Scientist: Which surface of the target does this binder cover? The target is the beta subunit of a C-deglycosylation enzyme from Bacillota, possibly just one domain of it, and the binder is a 65-residue minibinder.

Target: MFAKHMYNPDGFKNTVVNDEIVGFQFDMRIQYYRGVTLSIIRNIEVEVDGEAYQREDIRFTVNGETFTLEEMRTVIDNRWLFGQFATVTVMKQGGLKTGAHHIKCTQTIAPSYMPMILVHPGEYDFEIR

Starting binder: SEEFEEVVREFRELMAEVKRKFPGFDYDDSELEEHVAKLRGDPEGQELLMDILSLEMEDFRRLLQ

The two are predicted to dock like this:
């Protein structure tokens, strides 16, 4: 299945900072065959179990640096490469409950050389332990 | 694999058609060809690339309608 290679099956977990669950995170690969600078990633939309999260609650981490989606708009010196996992963190107090979940994640990428905007949905079933 | 070579061939043909129809489309094969060469003998990497190219072909086929 398409999504089988896009997500790291071992990367789904609640995010802990100072002993507090501040959200949840997962790893995904770019749904494009070329590397891109972060500035051309227009959106990462996350829905878990039918609940959509706000753009402002998304954090994107690649090559050791973490950005909000708004911050990425001007980032030309960090790239997301074909086959490379980046980590998406969704800020949500208390994270996700233990058990089975379903994610839908849509990448919107707008390289200037393309005649259209790339809107690539993906889905995955995972567990929080 | 035979399936991988077929998907890559189909993608190349489609990109040639898109280049003809959209003069502003600045498509460069070099990154694709790098991946094709690097992934020889890597069936998991080939599946990843096939999945992505198939997604891209859907986008471009829709564009060409």
């Amino acid at each position: 299945m398409f999504a089988k290679h896009m997500y790291n099956p071992d990367g789904f977990k609640n995010t802990v900072v100072n002993d507090e669950i501040v959200g949840f995170q997962f790893d995904m690969r770019i749904q494009y065959y070329r590397g891109v600078t972060l500035s051309i990633i227009r959106n990462i939309e996350v829905e878990v179990d039918g609940e959509a999260y706000q753009r402002e609650d998304i954090r994107f981490t690649v090559n050791g640096e973490t950005f909000t989606l708004e911050e990425m708009r001007t980032v030309i010196d960090n790239r997301w490469l074909f086959g490379q996992f980046a980590t998406v963190t969704v800020m949500k107090q208390g994270g996700l409950k233990t058990g089975a979940h379903h994610i839908k994640c849509t990448q919107t990428i707008a390289p200037s050389y393309m005649p259209m905007i790339l809107v690539h949905p993906g889905e995955y079933d995972f567990e929080i332990r | 694999s035979e399936e991988f070579e077929e998907v890559v061939r189909e993608f190349r043909e489609l990109m040639a058609e898109v280049k003809r129809k959209f003069p502003g489309f600045d498509y460069d094969d070099s990154e694709l060809e790098e991946h094709v060469a690097k992934l020889r003998g890597d069936p998991e990497g080939q599946e990843l690339l096939m999945d992505i190219l198939s997604l891209e072909m859907e986008d471009f086929r829709r564009l060409l309608q």

Colleague: Mostly loops: the target's N-terminus, the stretch from R29 to G35, F82, and Y113 to M116, along with H120 on a strand. The binder lays its third helix across this patch, flanked by its second helix and the preceding loop. All the structures and binding changes here are a model's predictions, not observations.

Scientist: Each round alters the parent sequence, meaning the best binder so far. In the first, do E31->K and L32->Q loosen its hold?

Colleague: Yes, the predicted hold is far weaker, with no reliable bound arrangement. In the parent, binder E31 forms a salt bridge with target R34 and hydrogen-bonds to the backbone of G35, while binder L32 rests against target Y33. Lysine brings like charges together and glutamine makes a hydrophobic contact polar, so either could be responsible.

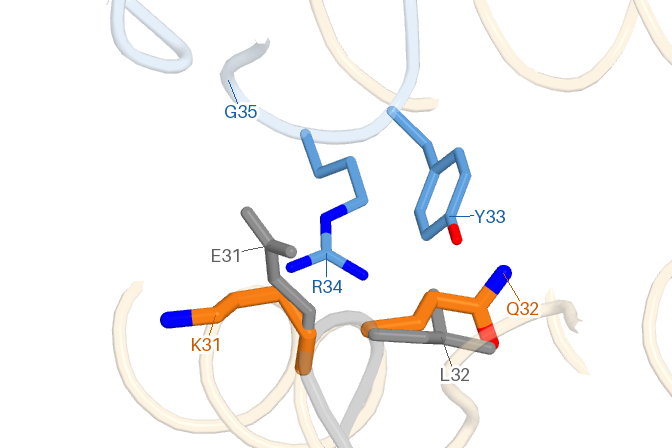
E31->K and L32->Q near target Y33, R34 and G35, with old side chains gray, new ones orange and target residues blue. Throughout, dashed lines are the polar contacts of just the one model drawn; the text goes by what most predictions agree on, which may be fewer bonds.

Scientist: Any binding benefit from L49->F with L55->M?

Colleague: None. The pair is a predicted liability. Binder F49 keeps target F82 and adds Y33, while M55 keeps target H120 and trades F2 for Q31. Binder L39 loses touch with F82. The larger ring may crowd that area, but I can't separate the two changes.

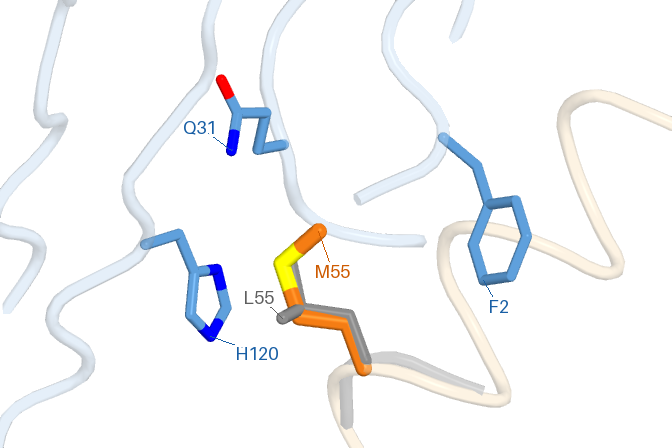
L55->M with target F2, Q31 and H120.

Scientist: Should a variant with L53->R and L63->N bind worse than the parent sequence?

Colleague: Yes, it is expected to be far worse, and the model cannot place it with confidence. The original leucines cover target Y33 and P115, respectively. Both rings suit nonpolar partners, so introducing charged and polar side chains plausibly undermines the packing.

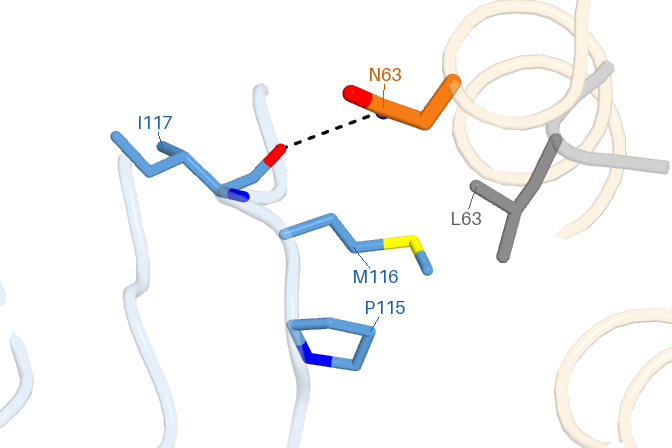
L63->N with target P115, M116 and I117.

Scientist: How does E31->K with L48->F look for binding?

Colleague: Poor; computed binding deteriorates. Binder K31 still touches target R34, but the salt bridge and the hydrogen bond to G35 are gone. Binder F48 retains the leucine's contacts with target H5, M6, R29 and F82 and adds G83, while binder L39 and I52 lose F82. Lost charge pairing and added bulk are both candidate causes.

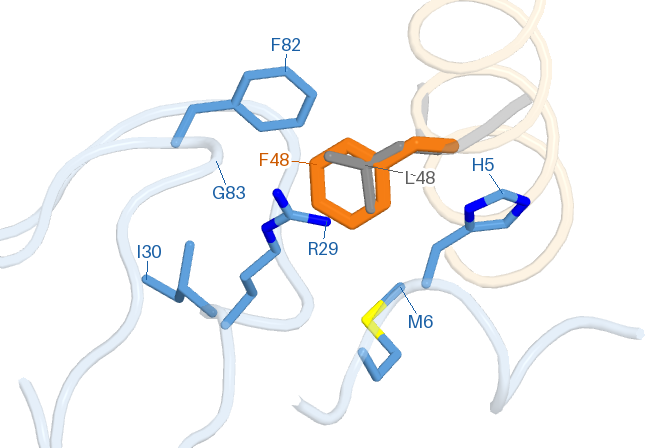
L48->F with target H5, M6, R29, I30, F82 and G83.

Scientist: Does F22->W weaken the hold?

Colleague: No, the modelled hold is about the same. F22, in the binder's loop, leans on target P115, whereas tryptophan finds no lasting partner. With small gains elsewhere, that contact appears dispensable.

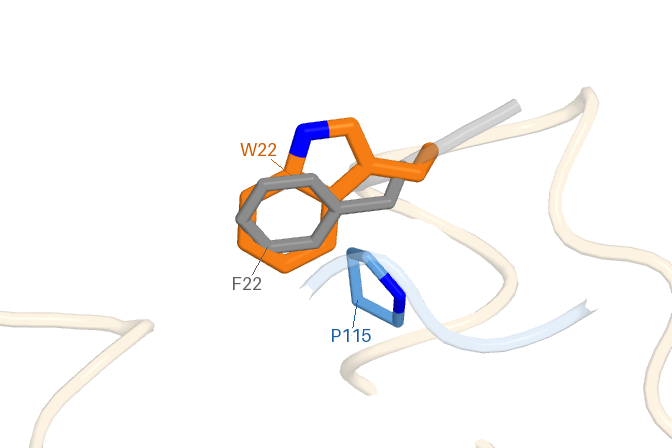
F22->W beside target P115.

Scientist: Is anything gained from L48->M?

Colleague: No benefit and no harm are predicted. Methionine meets the same target residues as leucine: H5, M6, R29 and F82. A flexible hydrophobic chain of similar size seems to serve equally well. The starting binder remains the parent.

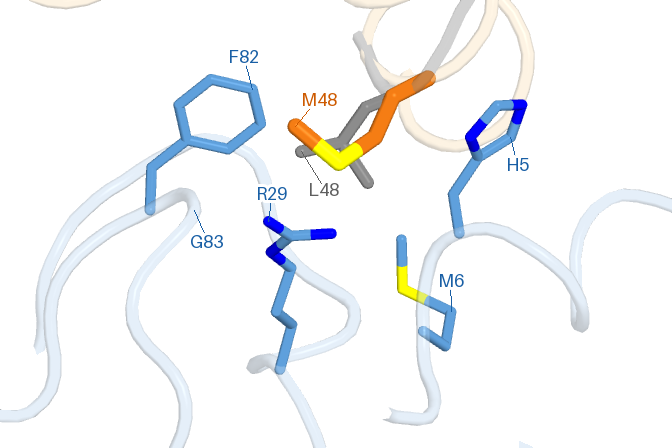
L48->M with target H5, M6, R29, F82 and G83.

Scientist: Would you expect Y27->L to bind worse than the parent?

Colleague: No, it should bind better. In the binder's loop, Y27 lies against target Y33, whereas L27 turns to target M114. Binder M15 now reaches Y33, and binder F25 gains target Y113, although binder F60 loses P115. I infer that the smaller side chain lets its neighbours settle around the target's rings. This becomes the parent sequence.

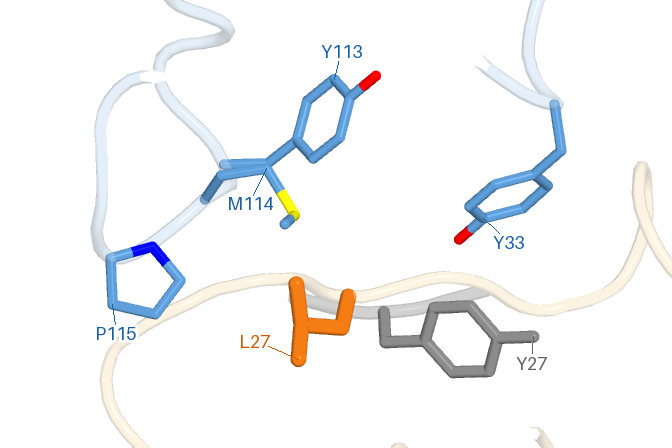
Y27->L with target Y33, Y113, M114 and P115.

Scientist: What is the outlook for I52->T with L55->I?

Colleague: Promising: predicted binding improves. On the third helix, T52 keeps the isoleucine's contacts with target M6, Q31, Y32, Y33 and F82, and I55 stays on target H120. The contacts don't explain the gain. Smaller, more polar threonine may suit a site that mixes rings with polar groups, but neither change is isolated. Both carry forward.

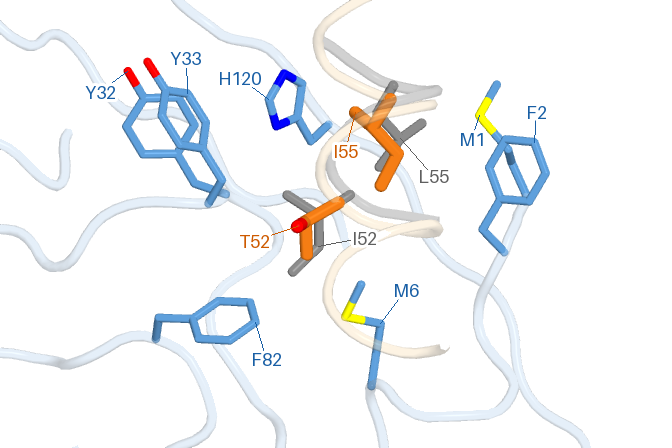
I52->T and L55->I with target M1, F2, M6, Y32, Y33, F82 and H120.

Scientist: Does L39->Y reduce the binder's grip?

Colleague: Yes, the computed grip is reduced. L39, on the second helix, only grazes target F82, and tyrosine makes fuller contact with it. However, binder M15 loses target Y33, T52 loses M6, and L27 moves from M114 to R34. The ring may win its local contact by disturbing the wider fit.

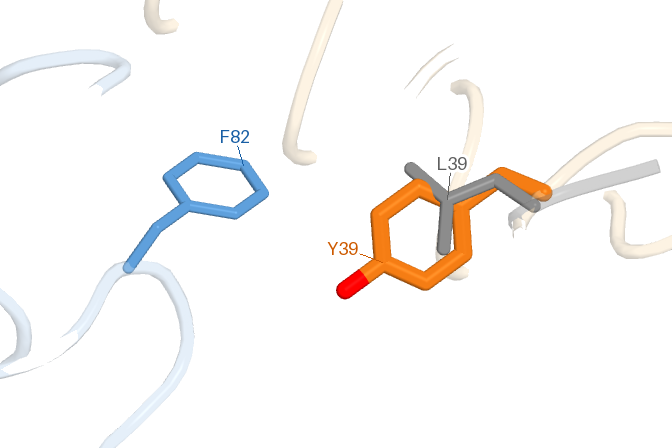
L39->Y beside target F82.

Scientist: Any benefit from I55->E with E56->D?

Colleague: The prediction shows neither benefit nor harm. Binder E55 keeps target H120, adds F2 and hydrogen-bonds to Q31. Binder D56 stays against target Y32 and swaps packing on Y33 for a hydrogen bond to its backbone. Meanwhile, the binder's loop loses some contact with target M114 and P115, so gains and losses may cancel. The parent stays.

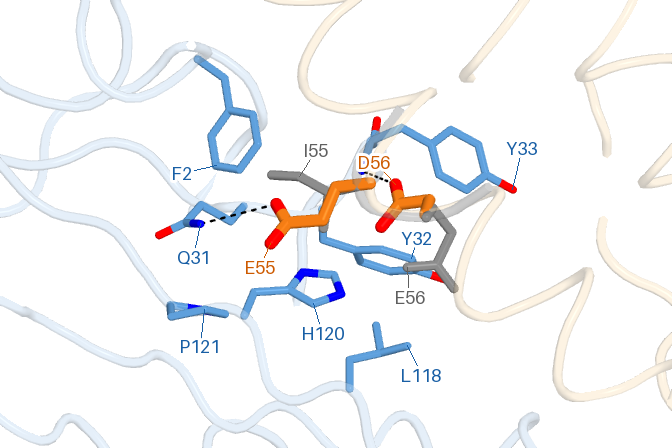
I55->E and E56->D with target F2, Q31, Y32, Y33, L118, H120 and P121.

Scientist: Should the F22->Y variant bind worse than the parent?

Colleague: No, it is expected to bind about equally well. Tyrosine rests on target P115 as phenylalanine does, and its hydroxyl finds no new partner on the target. The parent keeps F22.

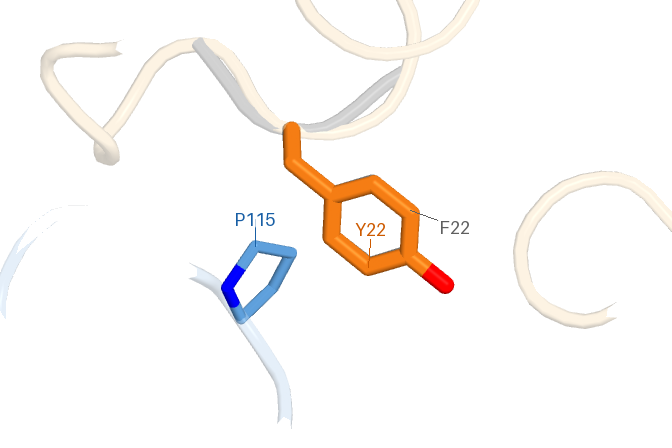
F22->Y beside target P115.

Scientist: How does L39->I look?

Colleague: Unfavorable; modelled binding declines. The leucine's faint contact with target F82 disappears, binder T52 loses target M6, and binder F60 loses M114. Since tyrosine also fares worse here, leucine's shape may matter for seating the binder's helices more than for touching F82.

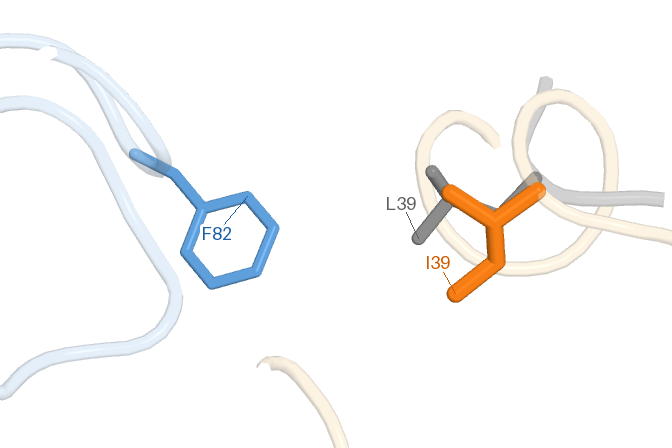
L39->I beside target F82.

Scientist: Do L49->I and L53->Y together weaken the hold?

Colleague: Yes, the predicted loss is large. Binder I49 keeps target F82, and Y53 touches F82 as well as the leucine's partner, target Y33. But binder L32 loses Y33, L48 loses target H5, and D51 loses F2. An extra ring between the target's aromatics could displace its neighbours, though isoleucine's different branching may contribute too.

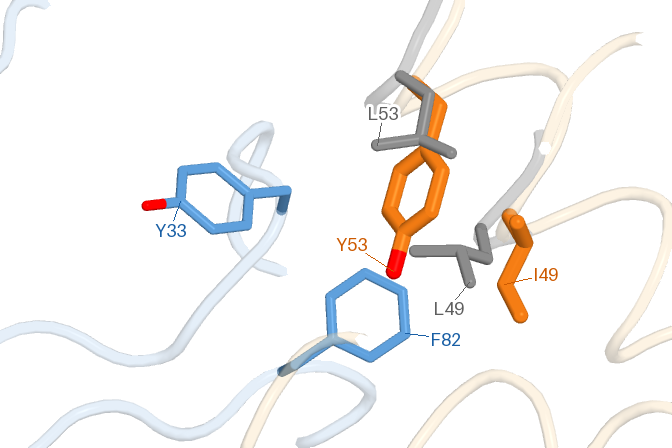
L49->I and L53->Y with target Y33 and F82.

Scientist: Does binding benefit from V18->I with E56->W?

Colleague: No, they are predicted to be a serious liability. Binder V18 just brushes target P115, and isoleucine makes no stable contact. Binder E56 lies against target Y32 and Y33. Tryptophan keeps Y32, reaches M114, L118 and H120, and hydrogen-bonds to the backbone of Q31. Despite that reach, it may be too bulky, as binder M15 and L27 lose their contacts with Y33 and M114. The change in the first helix could also be at fault.

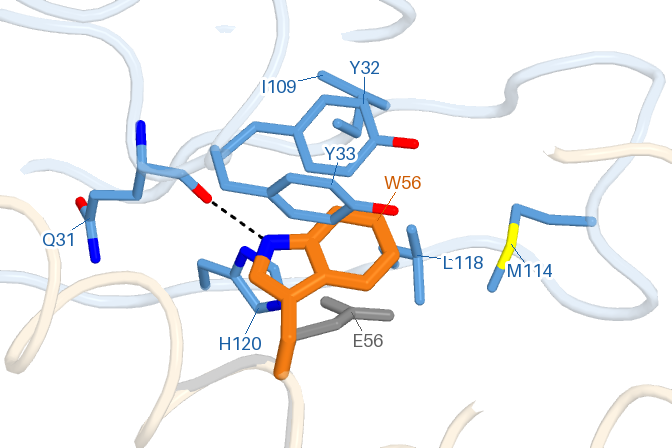
E56->W with target Q31, Y32, Y33, I109, M114, L118 and H120.

Scientist: Should F22->A with E58->I bind worse than the parent?

Colleague: Yes, the expectation is weaker binding. Binder A22 still touches target P115, and position 58 makes no lasting target contact with either side chain. Binder M15 loses target Y33, and T52 loses F82. The effect may be indirect: removing a ring could loosen the binder's own packing, or isoleucine could suit the third helix less well than glutamate.

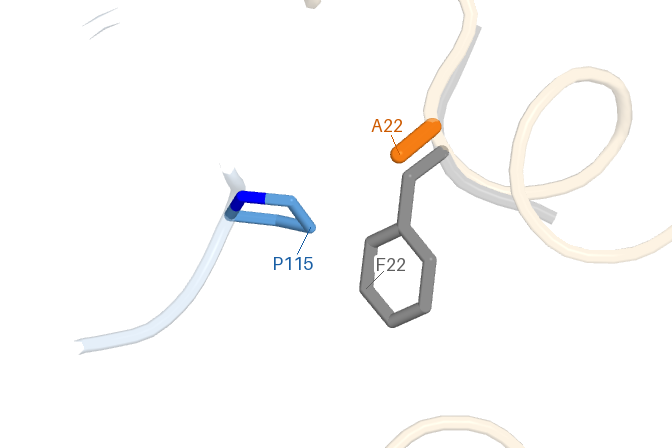
F22->A beside target P115.

Scientist: And how do F22->Y and E56->N look together?

Colleague: Favorable: computed binding improves, and both changes carry forward. Binder Y22 leaves target P115. Binder N56 stays against target Y32 and, unlike the glutamate, hydrogen-bonds to the backbones of both Q31 and Y33. Nearby, binder I55 gains target Q31, and D59 packs against L118 and H120. F22->Y alone makes little difference on this same parent, so asparagine is the likely source. Its short amide can both donate and accept hydrogen bonds, which suits an exposed backbone.

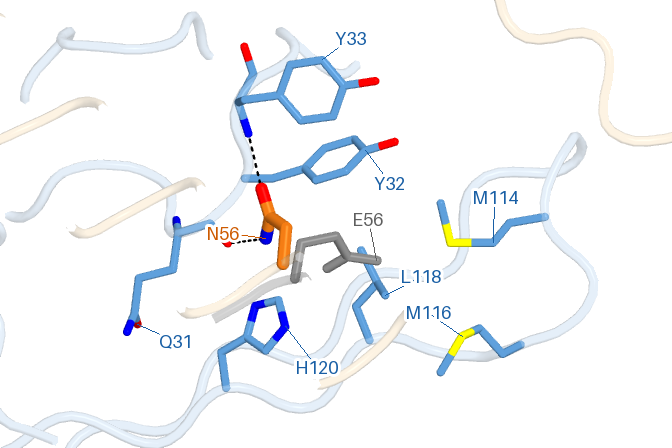
E56->N with target Q31, Y32, Y33, M114, M116, L118 and H120.

Scientist: Which design is best overall?

Colleague: That one, carrying F22->Y, Y27->L, I52->T, L55->I and E56->N. It is predicted to bind far better than the starting binder, with a confidently modelled interface.

Final binder: SEEFEEVVREFRELMAEVKRKYPGFDLDDSELEEHVAKLRGDPEGQELLMDTLSINMEDFRRLLQ

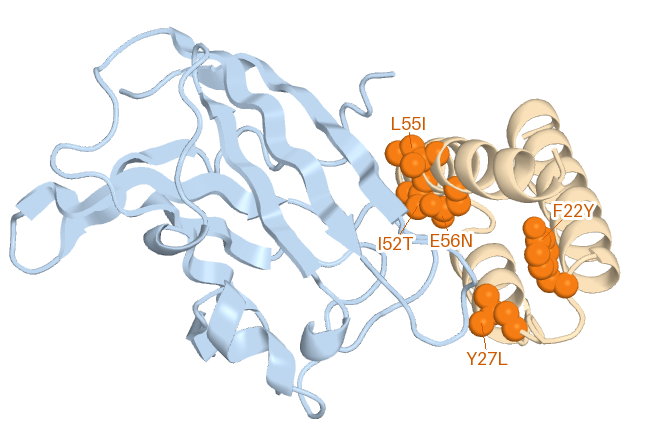
The whole final complex, with the target pale blue, the binder pale orange and side chains that differ from the start as orange spheres.

Scientist: So what does this target want from a binder?

Colleague: The predictions favor hydrophobic cover around target Y33 and F82, supplied by binder F11, L32, L49 and L53, with leucine or methionine at 48. Binder F25, L27, F60 and L63 provide similar cover for the target loop from Y113 to M116.

Between those patches, they favor compact side chains: threonine at 52 paired with isoleucine at 55, and asparagine at 56 to meet the target's backbone. The best design also keeps binder E31 paired with target R34, and hydrogen bonds from binder H35, E47 and D59 to the target's Y33 backbone, H5 and H120, respectively. Position 22 tolerates each aromatic tried, while 39 does best as leucine.

They argue against lysine at 31, polar replacements for the leucines at 32, 53 and 63, and large rings at 48, 49, 53 or 56, although that evidence comes from paired changes. On this surface, a side chain that reaches more of the target often comes with a poorer predicted fit overall.